Side-chain substitutions in a nanobody against a NIPSNAP family protein

The target is a NIPSNAP family containing protein from Pseudomonadota: MLYDVRTYTCRAGTLKKHLSLYAQSGFDIQRHHLGEPLAYLQTETGNVNSYTHIWIYQNAADREQRRATLQRDPKWQDYLMESAQAGYLLSQETRLMVPTSFFKP

The starting binder is a nanobody, numbered sequentially along its chain: QVQLQESGGGLVQAGGSLRLSCAASGYSISTDLIAWYRQAPGKEREFVAAINDYVTTKYADSVKGRFTISRDNAKNTVYLQMNSLKPEDTAVYYCAAFDVPMPKKPLYWGQGTQVTVSS

Computed backbone of the complex, before any changes:
């Protein structure tokens, strides 16, 4: 099992606007291709202009295949265009992670 | 390593033209949404133009009709043709790639290229 842990940071005061745009225009499309996310969490303390979302894949090949189908979806491309024009996102970070031997989420 | 590099900036007189390039190395940008932004001194970064895989383009109102974004996948490069330049176009111009599949740091920003339009 491969976990894709993604943390996105928005310009100050824009997180709520970004999450609304994503919820309306991007989430269902992404979920259709990638499956159900493990978590979708906004930061409560610390950098409150950020959120973290986690996706689960069988392995790196599965991740590559499912992400390729997502990238080819015109509706996903339309969401990305709206997001780029809105300009809320400052950065993204990704970490590919595996479960520890003592705990499988 | 994945990198975006902007080039083609410089000093130009008002009414002149420049062509900016955003070249990627380390991966193919042929399916990515690529956007140009600019930042003038003392101002926030602002959207200029974007192009996606389906050759759909969007422009900020302030540059519509003067700027043209294009993609050359054979060169792994996105261009911004800037015509009828105005002093208000003076800024550092950055390109960015969206939803990059590689597990990396921030959105892939280039280092920026300075555009200065003299009156």
């Amino acid at each position: 099992m491969l976990y894709d842990v993604r943390t996105y940071t928005c310009r100050a005061g824009t997180l709520k606007k970004h999450l609304s745009l994503y919820a309306q225009s991007g989430f269902d499309i992404q979920r259709h291709h990638l499956g159900e996310p493990l978590a979708y969490l906004q930061t409560e303390t610390g950098n409150v202009n950020s959120y973290t979302h986690i996706w689960i894949y069988q392995n790196a090949a599965d991740r590559e295949q499912r992400r390729a189908t997502l990238q080819r979806d015109p509706k996903w491309q339309d969401y990305l265009m709206e997001s780029a024009q809105a300009g809320y996102l400052l950065s993204q970070e990704t970490r590919l992670m595996v479960p520890t031997s003592f705990f499988k989420p | 390593q994945v990198q975006l590099q902007e080039s083609g900036g410089g000093l130009v007189q008002a009414g002149g033209s420049l062509r900016l390039s955003c070249a990627a190395s380390g991966y193919s940008i042929s399916t990515d949404l690529i956007a140009w932004y600019r930042q003038a001194p003392g101002k926030e970064r602002e959207f200029v133009a974007a192009i996606n895989d389906y050759v759909t383009t969007k422009y900020a109102d302030s540059v519509k009709g003067r700027f043209t974004i294009s993609r050359d996948n054979a060169k792994n490069t996105v261009y911004l043709q800037m015509n009828s330049l105005k002093p208000e176009d003076t800024a550092v111009y950055y390109c960015a790639a969206f939803d990059v599949p590689m597990p990396k740091k921030p959105l892939y920003w280039g280092q920026g290229t300075q555009v200065t339009v003299s009156s």

All structures and outcomes here are computed predictions, and none has been measured in an experiment.

The first variant combines Ala35Leu in the binder's CDR1 with Pro101Asp in CDR3. Ala35 only grazes target Ala84, as Pro101 does target Arg63. After these substitutions, the binder is predicted to show a large loss in affinity relative to the starting design. The variant cannot be placed reliably on the target, so contacts cannot say which substitution is responsible. The starting design remains the running best.

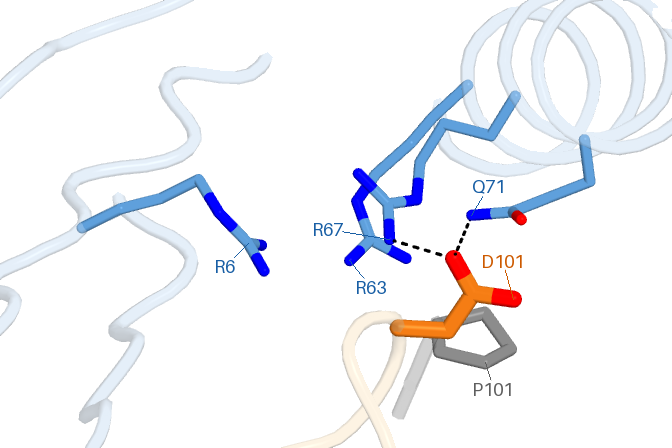
Pro101Asp is shown with the old side chain in gray, the new one in orange, and target Arg6, Arg63, Arg67 and Gln71 in blue. In every panel, a dashed line is a polar contact in that particular model; the description keeps to bonds found in a majority of the models.

Ile51Phe in CDR2 is paired with Pro101Gln. Ile51 makes only marginal contact with target Met81, and Pro101 with target Arg63. The prediction for this pair is greatly impaired binding. Again no dependable bound structure emerges, and the two effects cannot be separated.

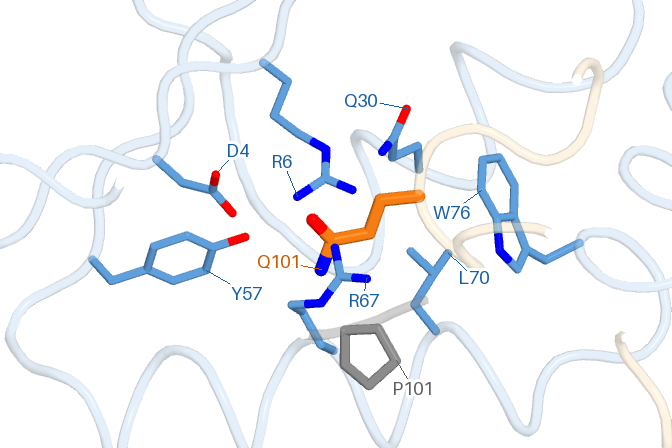
Pro101Gln is laid onto the earlier design's pose, among target residues including Arg6, Arg67, Leu70 and Trp76.

Lys104Tyr changes a CDR3 residue whose backbone hydrogen-bonds to Thr94, in a target strand. In predicted binding, this variant represents essentially no change from the running best. The tyrosine gives up those bonds and rests against target Leu96, while binder Leu107 gains contact with target Leu90. The new packing may simply offset the lost bonds, and the substitution is not kept.

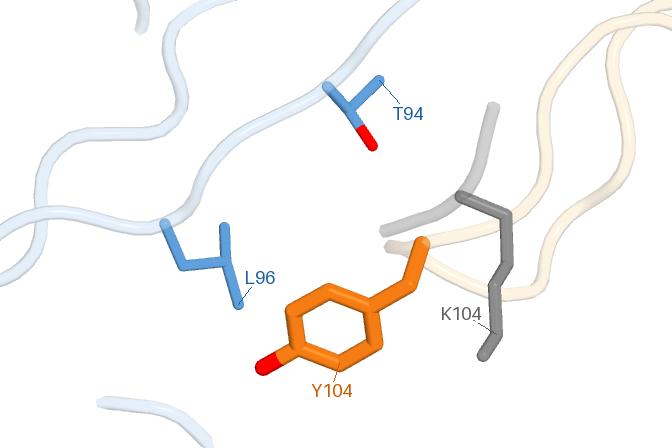
Lys104Tyr is shown with target Thr94 and Leu96.

Ile51Leu and Val100Ala alter two aliphatic residues, the first at the fringe of target Met81 and the second in CDR3 with no consistent partner. Edited in this way, the binder is expected to bind less strongly. Its placement is too uncertain to interpret. Both substitutions remove a beta-branched side chain, which could alter the binder's own conformation.

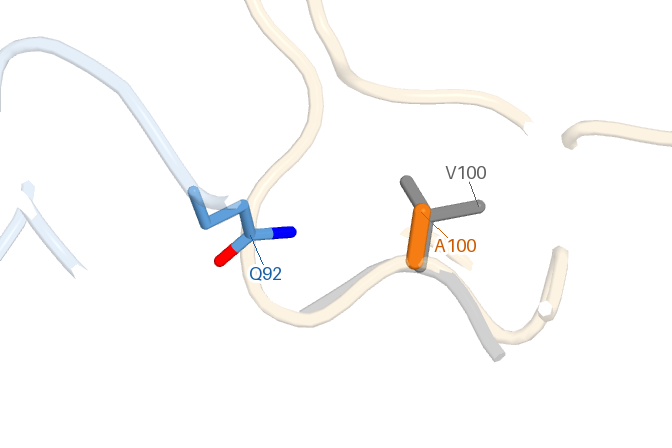
Val100Ala is shown with target Gln92.

Pro101Glu, made alone, replaces the proline that brushes target Arg63. With this substitution, computed binding comes out about equal to the running best. The glutamate forms salt bridges with target Arg63 and Arg67 and lies against the latter. An acid suits this basic patch, but the cost of desolvating the charges and loosening the loop may cancel the benefit. Pro101 stays, although proline is evidently not required here.

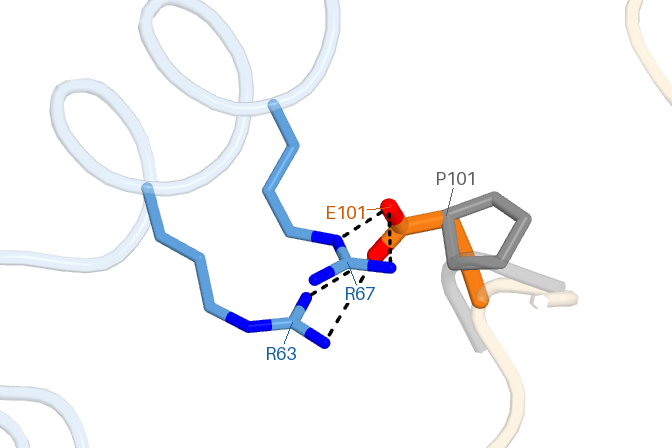
Pro101Glu is shown with target Arg63 and Arg67.

Asp99Tyr replaces a CDR3 aspartate that forms a salt bridge with target Arg67, hydrogen-bonds to target Gln71 and Trp76, and sits against target Leu80. After this substitution, the binder is predicted to lose a great deal of affinity. No reliable complex is obtained. A plausible reading is that the aromatic ring is too large for the space the aspartate occupies.

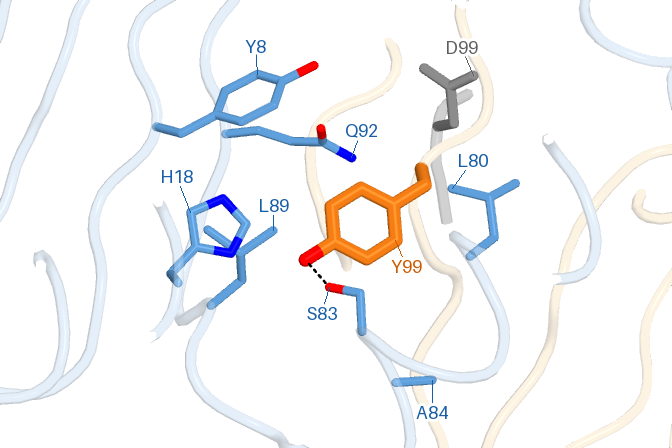
Asp99Tyr is shown with target residues including Tyr8, Leu80, Ala84 and Leu89.

Ala50Leu, Thr56Trp and Thr57Tyr enlarge three CDR2 side chains together. Ala50 lies against target Met81, Thr56 just reaches it, and Thr57 has no lasting contact. The calculation points to severely impaired binding, with no trustworthy placement of the variant. The added bulk may crowd the helix that carries target Met81, but no single substitution can be blamed.

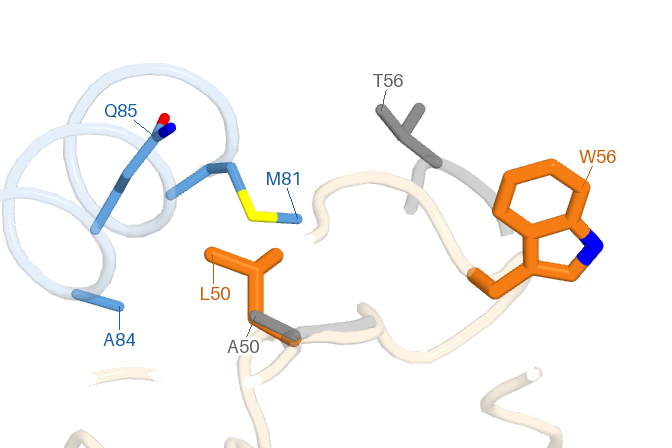
Thr56Trp and Ala50Leu are laid onto the earlier design's pose, with target Met81, Ala84 and Gln85.

Asp53Pro changes a CDR2 residue in faint contact with Gln77, on a target helix. In predicted binding, it is a large improvement on the running best. The proline packs against target Gln77, while binder Lys58 gains contact with target Gln85 and binder Asn52 leaves target Met81. Removing a negative charge near target Asp78 may help, as may offering a nonpolar surface to the helix. This variant becomes the running best.

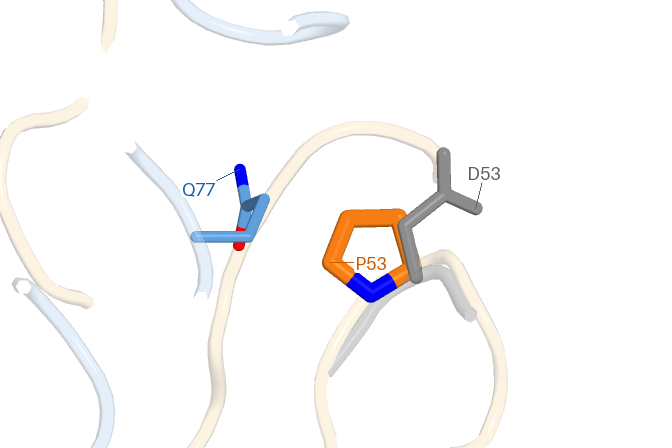
Asp53Pro is shown with target Gln77.

Asp99Ile is made on this new background, where the aspartate pairs with target Arg6 and Arg67, hydrogen-bonds to target Arg67, Gln71 and Trp76, and contacts target Leu80. So edited, the binder is expected to bind about as strongly as before. The isoleucine keeps only a glancing contact with target Gln71. Binder Asp32 gains a hydrogen bond to that glutamine and binder Asn52 returns to target Met81, though binder Lys58 and Pro101 lose contacts. The salt bridges thus appear dispensable on this background, which suggests that tyrosine's problem is size more than lost charge. Asp99 is retained.

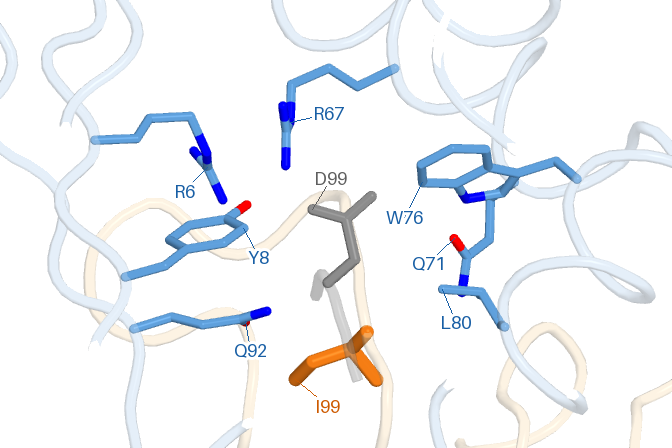
Asp99Ile is shown with target residues including Arg6, Arg67, Gln71, Trp76 and Leu80.

Ala35Leu is next combined with Met102Glu in CDR3. Ala35 skims target Ala84, and Met102 has no regular partner. With this pair, modelled binding comes out weaker than for the running best. Leu35 presses on target Ala84 and Glu102 stays unengaged. Binder Asp99 loses hydrogen bonds to target Gln71 and Trp76, as does binder Trp109 to target Leu90. The leucine may wedge the surfaces apart, which would also fit the first variant, but it is never tested alone.

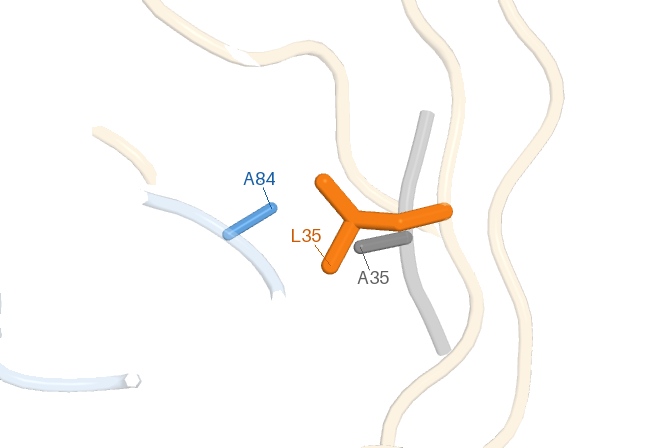
Ala35Leu is shown with target Ala84.

Pro53Leu and Thr56Lys both fall in CDR2, where Pro53 rests on target Gln77 and Thr56 lies at the edge of target Met81. After these substitutions, the binder shows a predicted gain in affinity. Leu53 keeps the packing, and Lys56 forms a salt bridge with target Asp78. Some contacts elsewhere disappear, including the bridge from binder Asp99 to target Arg6. The new charge pair is a plausible source of the gain, though the leucine may contribute. Both substitutions are carried forward.

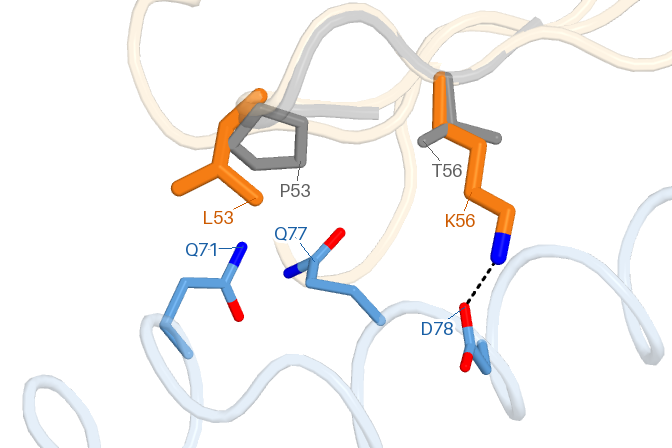
Pro53Leu and Thr56Lys are shown with target Gln71, Gln77 and Asp78.

Ile51Gly removes a side chain from a position that scarcely meets target Met81. The prediction is impaired binding. The glycine makes the same faint contact, so the interface does not explain the result. Isoleucine here probably supports CDR2 from within the nanobody, a role consistent with the earlier variants containing phenylalanine or leucine.

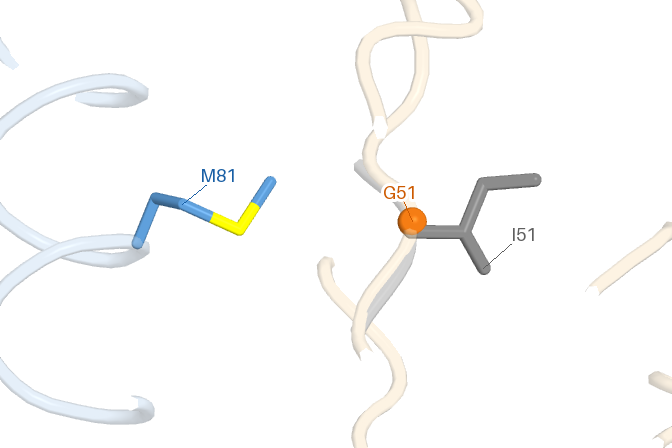
Ile51Gly is shown with target Met81.

Thr31Leu and Asp32Glu in CDR1 are combined with Tyr54Leu in CDR2. The backbone of Thr31 hydrogen-bonds to target Gln71, which Asp32 lightly touches. Tyr54 hydrogen-bonds to the backbone of target Arg72 and lies across target Pro74 and Gln77. In predicted binding, this variant is a large regression from the running best. Leu54 keeps the packing but lacks the hydrogen bond, Leu31 loses its bond too, and Glu32 has no stable contact. Binder Pro106 also parts from target Arg6 and Glu93. The missing tyrosine hydroxyl is a reasonable suspect, although it is not isolated here.

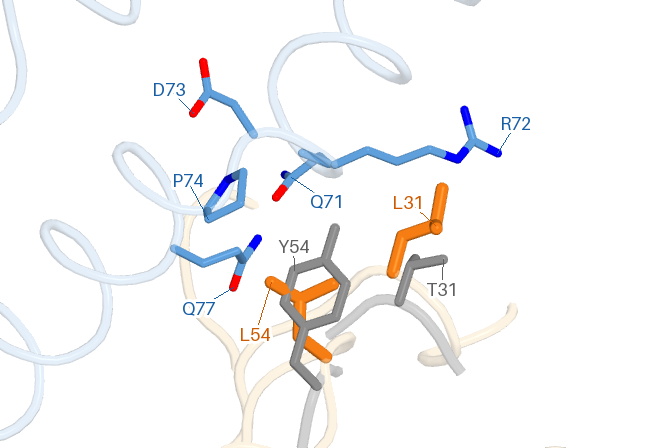
Tyr54Leu and Thr31Leu are shown with target Gln71, Arg72, Asp73, Pro74 and Gln77.

Pro103Gly, Lys104Ser and Pro106Gly all lie in CDR3. Pro103 has no persistent contact, Lys104 pairs backbone to backbone with target Thr94, and Pro106 sits against target Arg6, Gln92 and Glu93. With these substitutions, computed binding comes out stronger than for the running best. Ser104 preserves the backbone bond, the glycines touch the target only lightly, and binder Leu107 gains contact with target Leu89. A more flexible loop may settle better along the target strand, despite the lost proline packing. All three substitutions are carried forward.

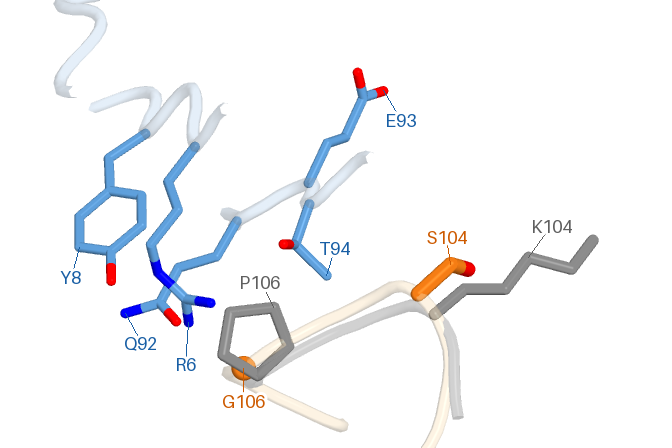
Pro106Gly and Lys104Ser are shown with target Arg6, Tyr8, Gln92, Glu93 and Thr94.

Thr31Leu is now made alone, at the residue whose backbone bonds to target Gln71. The edited binder is expected to bind about as strongly as the running best. The bond survives, as a main-chain interaction can, and the backbone of binder Ser104 adds a bond to target Thr94. This suggests that the earlier loss owes more to Tyr54Leu or Asp32Glu, although the background differs. Thr31 is kept.

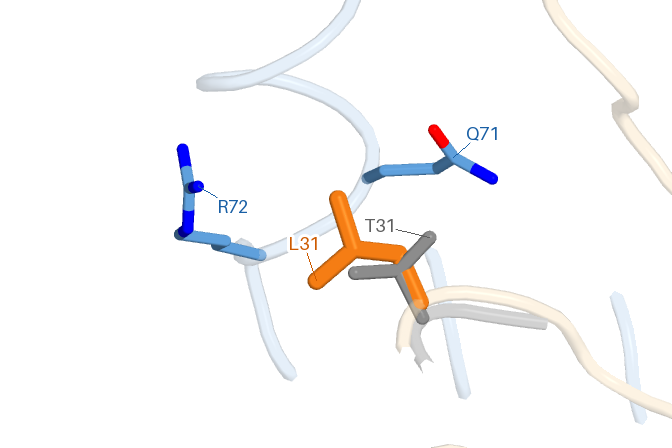
Thr31Leu is shown with target Gln71 and Arg72.

Asn52Phe and Leu107Phe put aromatic rings into CDR2 and CDR3. Asn52 contacts target Met81, while Leu107 lies along target Leu89, Ser91 and Gln92 and bonds to that glutamine through its own backbone. After these substitutions, the binder shows a large predicted loss in affinity. Phe52 additionally reaches target Gln77 and Phe107 target Leu90, but the backbone bond is gone. Binder Leu53 also loses target Gln77, and binder Tyr54 loses target Arg72 and Pro74. One or both rings seem to gain their contacts by displacing well-seated neighbours.

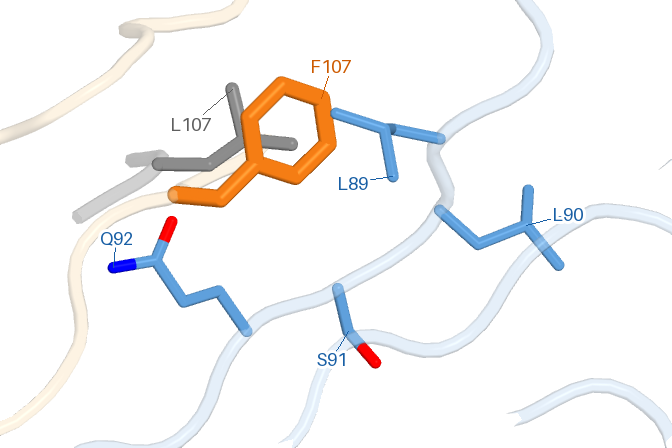
Leu107Phe is shown with target Leu89, Leu90, Ser91 and Gln92.

Ala50Met and Leu53Thr change CDR2 residues that rest on target Met81 and Gln77, respectively. The calculation indicates impaired binding. Both contacts persist and Met50 extends to target Gln85, but binder Phe47 loses its packing with target Ala84, as does binder Asp99 with target Gln71. The long methionine may push the helix away, or threonine may be a poorer packing partner than leucine or proline.

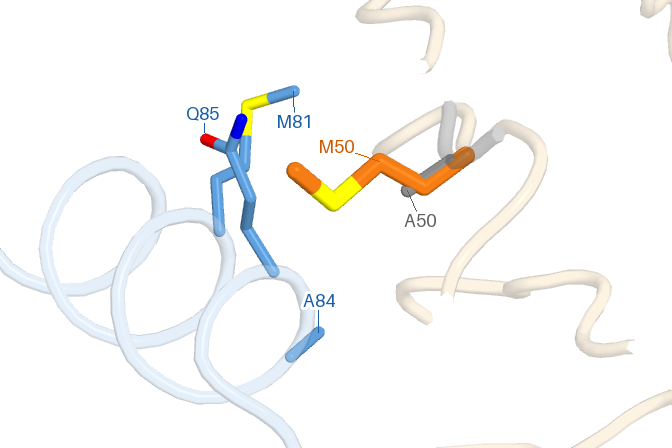
Ala50Met is shown with target Met81, Ala84 and Gln85.

Ser104Lys restores the original residue where the binder's backbone pairs with that of target Thr94. In predicted binding, this amounts to no real change from the running best. Lysine keeps the pairing and adds another backbone hydrogen bond to the same threonine. The side chain appears to matter little, so the earlier CDR3 gain probably comes from one or both glycines. Ser104 stays.

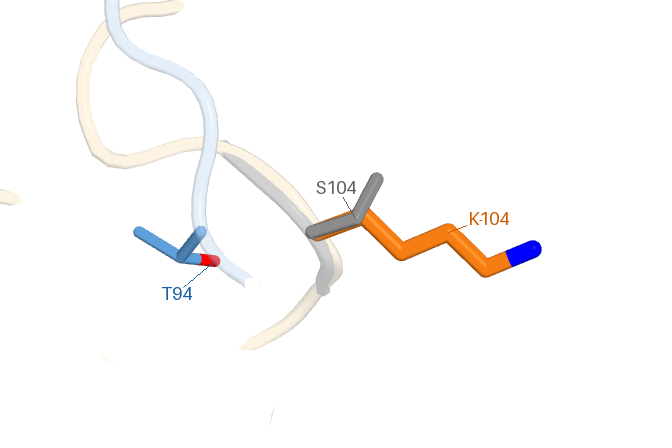
Ser104Lys is shown with target Thr94.

The best design overall carries Asp53Leu, Thr56Lys, Pro103Gly, Lys104Ser and Pro106Gly. It is predicted to bind far better than the starting design, and its interface is modelled with confidence.

Its sequence is: QVQLQESGGGLVQAGGSLRLSCAASGYSISTDLIAWYRQAPGKEREFVAAINLYVKTKYADSVKGRFTISRDNAKNTVYLQMNSLKPEDTAVYYCAAFDVPMGSKGLYWGQGTQVTVSS

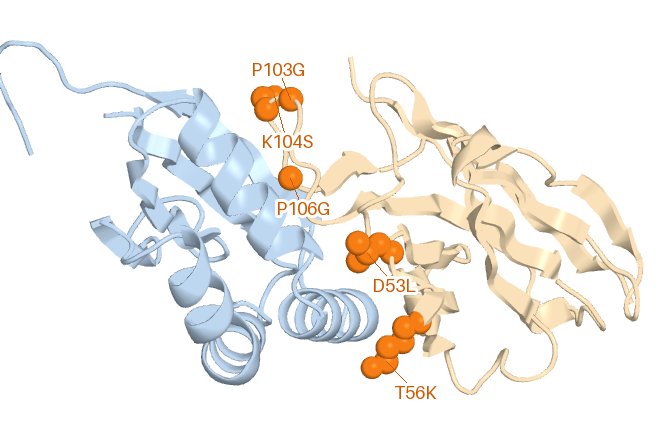
The whole final complex is shown with the target in pale blue, the binder in pale orange and the side chains that differ from the start as orange spheres.

The predictions favor a binder that fits closely against the target's helices and hydrogen-bonds along its strand. In CDR2, they favor nonpolar leucine or proline at 53 against target Gln77, with lysine at 56 facing target Asp78. They also support keeping a small residue at 50, isoleucine at 51, and tyrosine at 54 to reach the backbone of target Arg72. In CDR3, aspartate at 99 complements target Arg67, Gln71 and Trp76, though isoleucine is tolerated. Glycines are favored as a pair at 103 and 106, position 104 accepts several side chains, and leucine fits at 107. Framework residues Tyr37, Glu44, Arg45, Phe47 and Trp109 also carry the interface, as do binder Leu33 and Phe98, but none of these is varied.

The main thing the predictions disfavor is added bulk: tyrosine at 99 and, on the less direct evidence of combined substitutions, larger residues at 35, 50, 52 and 107. Extra packing or a new salt bridge does not by itself ensure better predicted binding, and each should be weighed against the contacts it disturbs.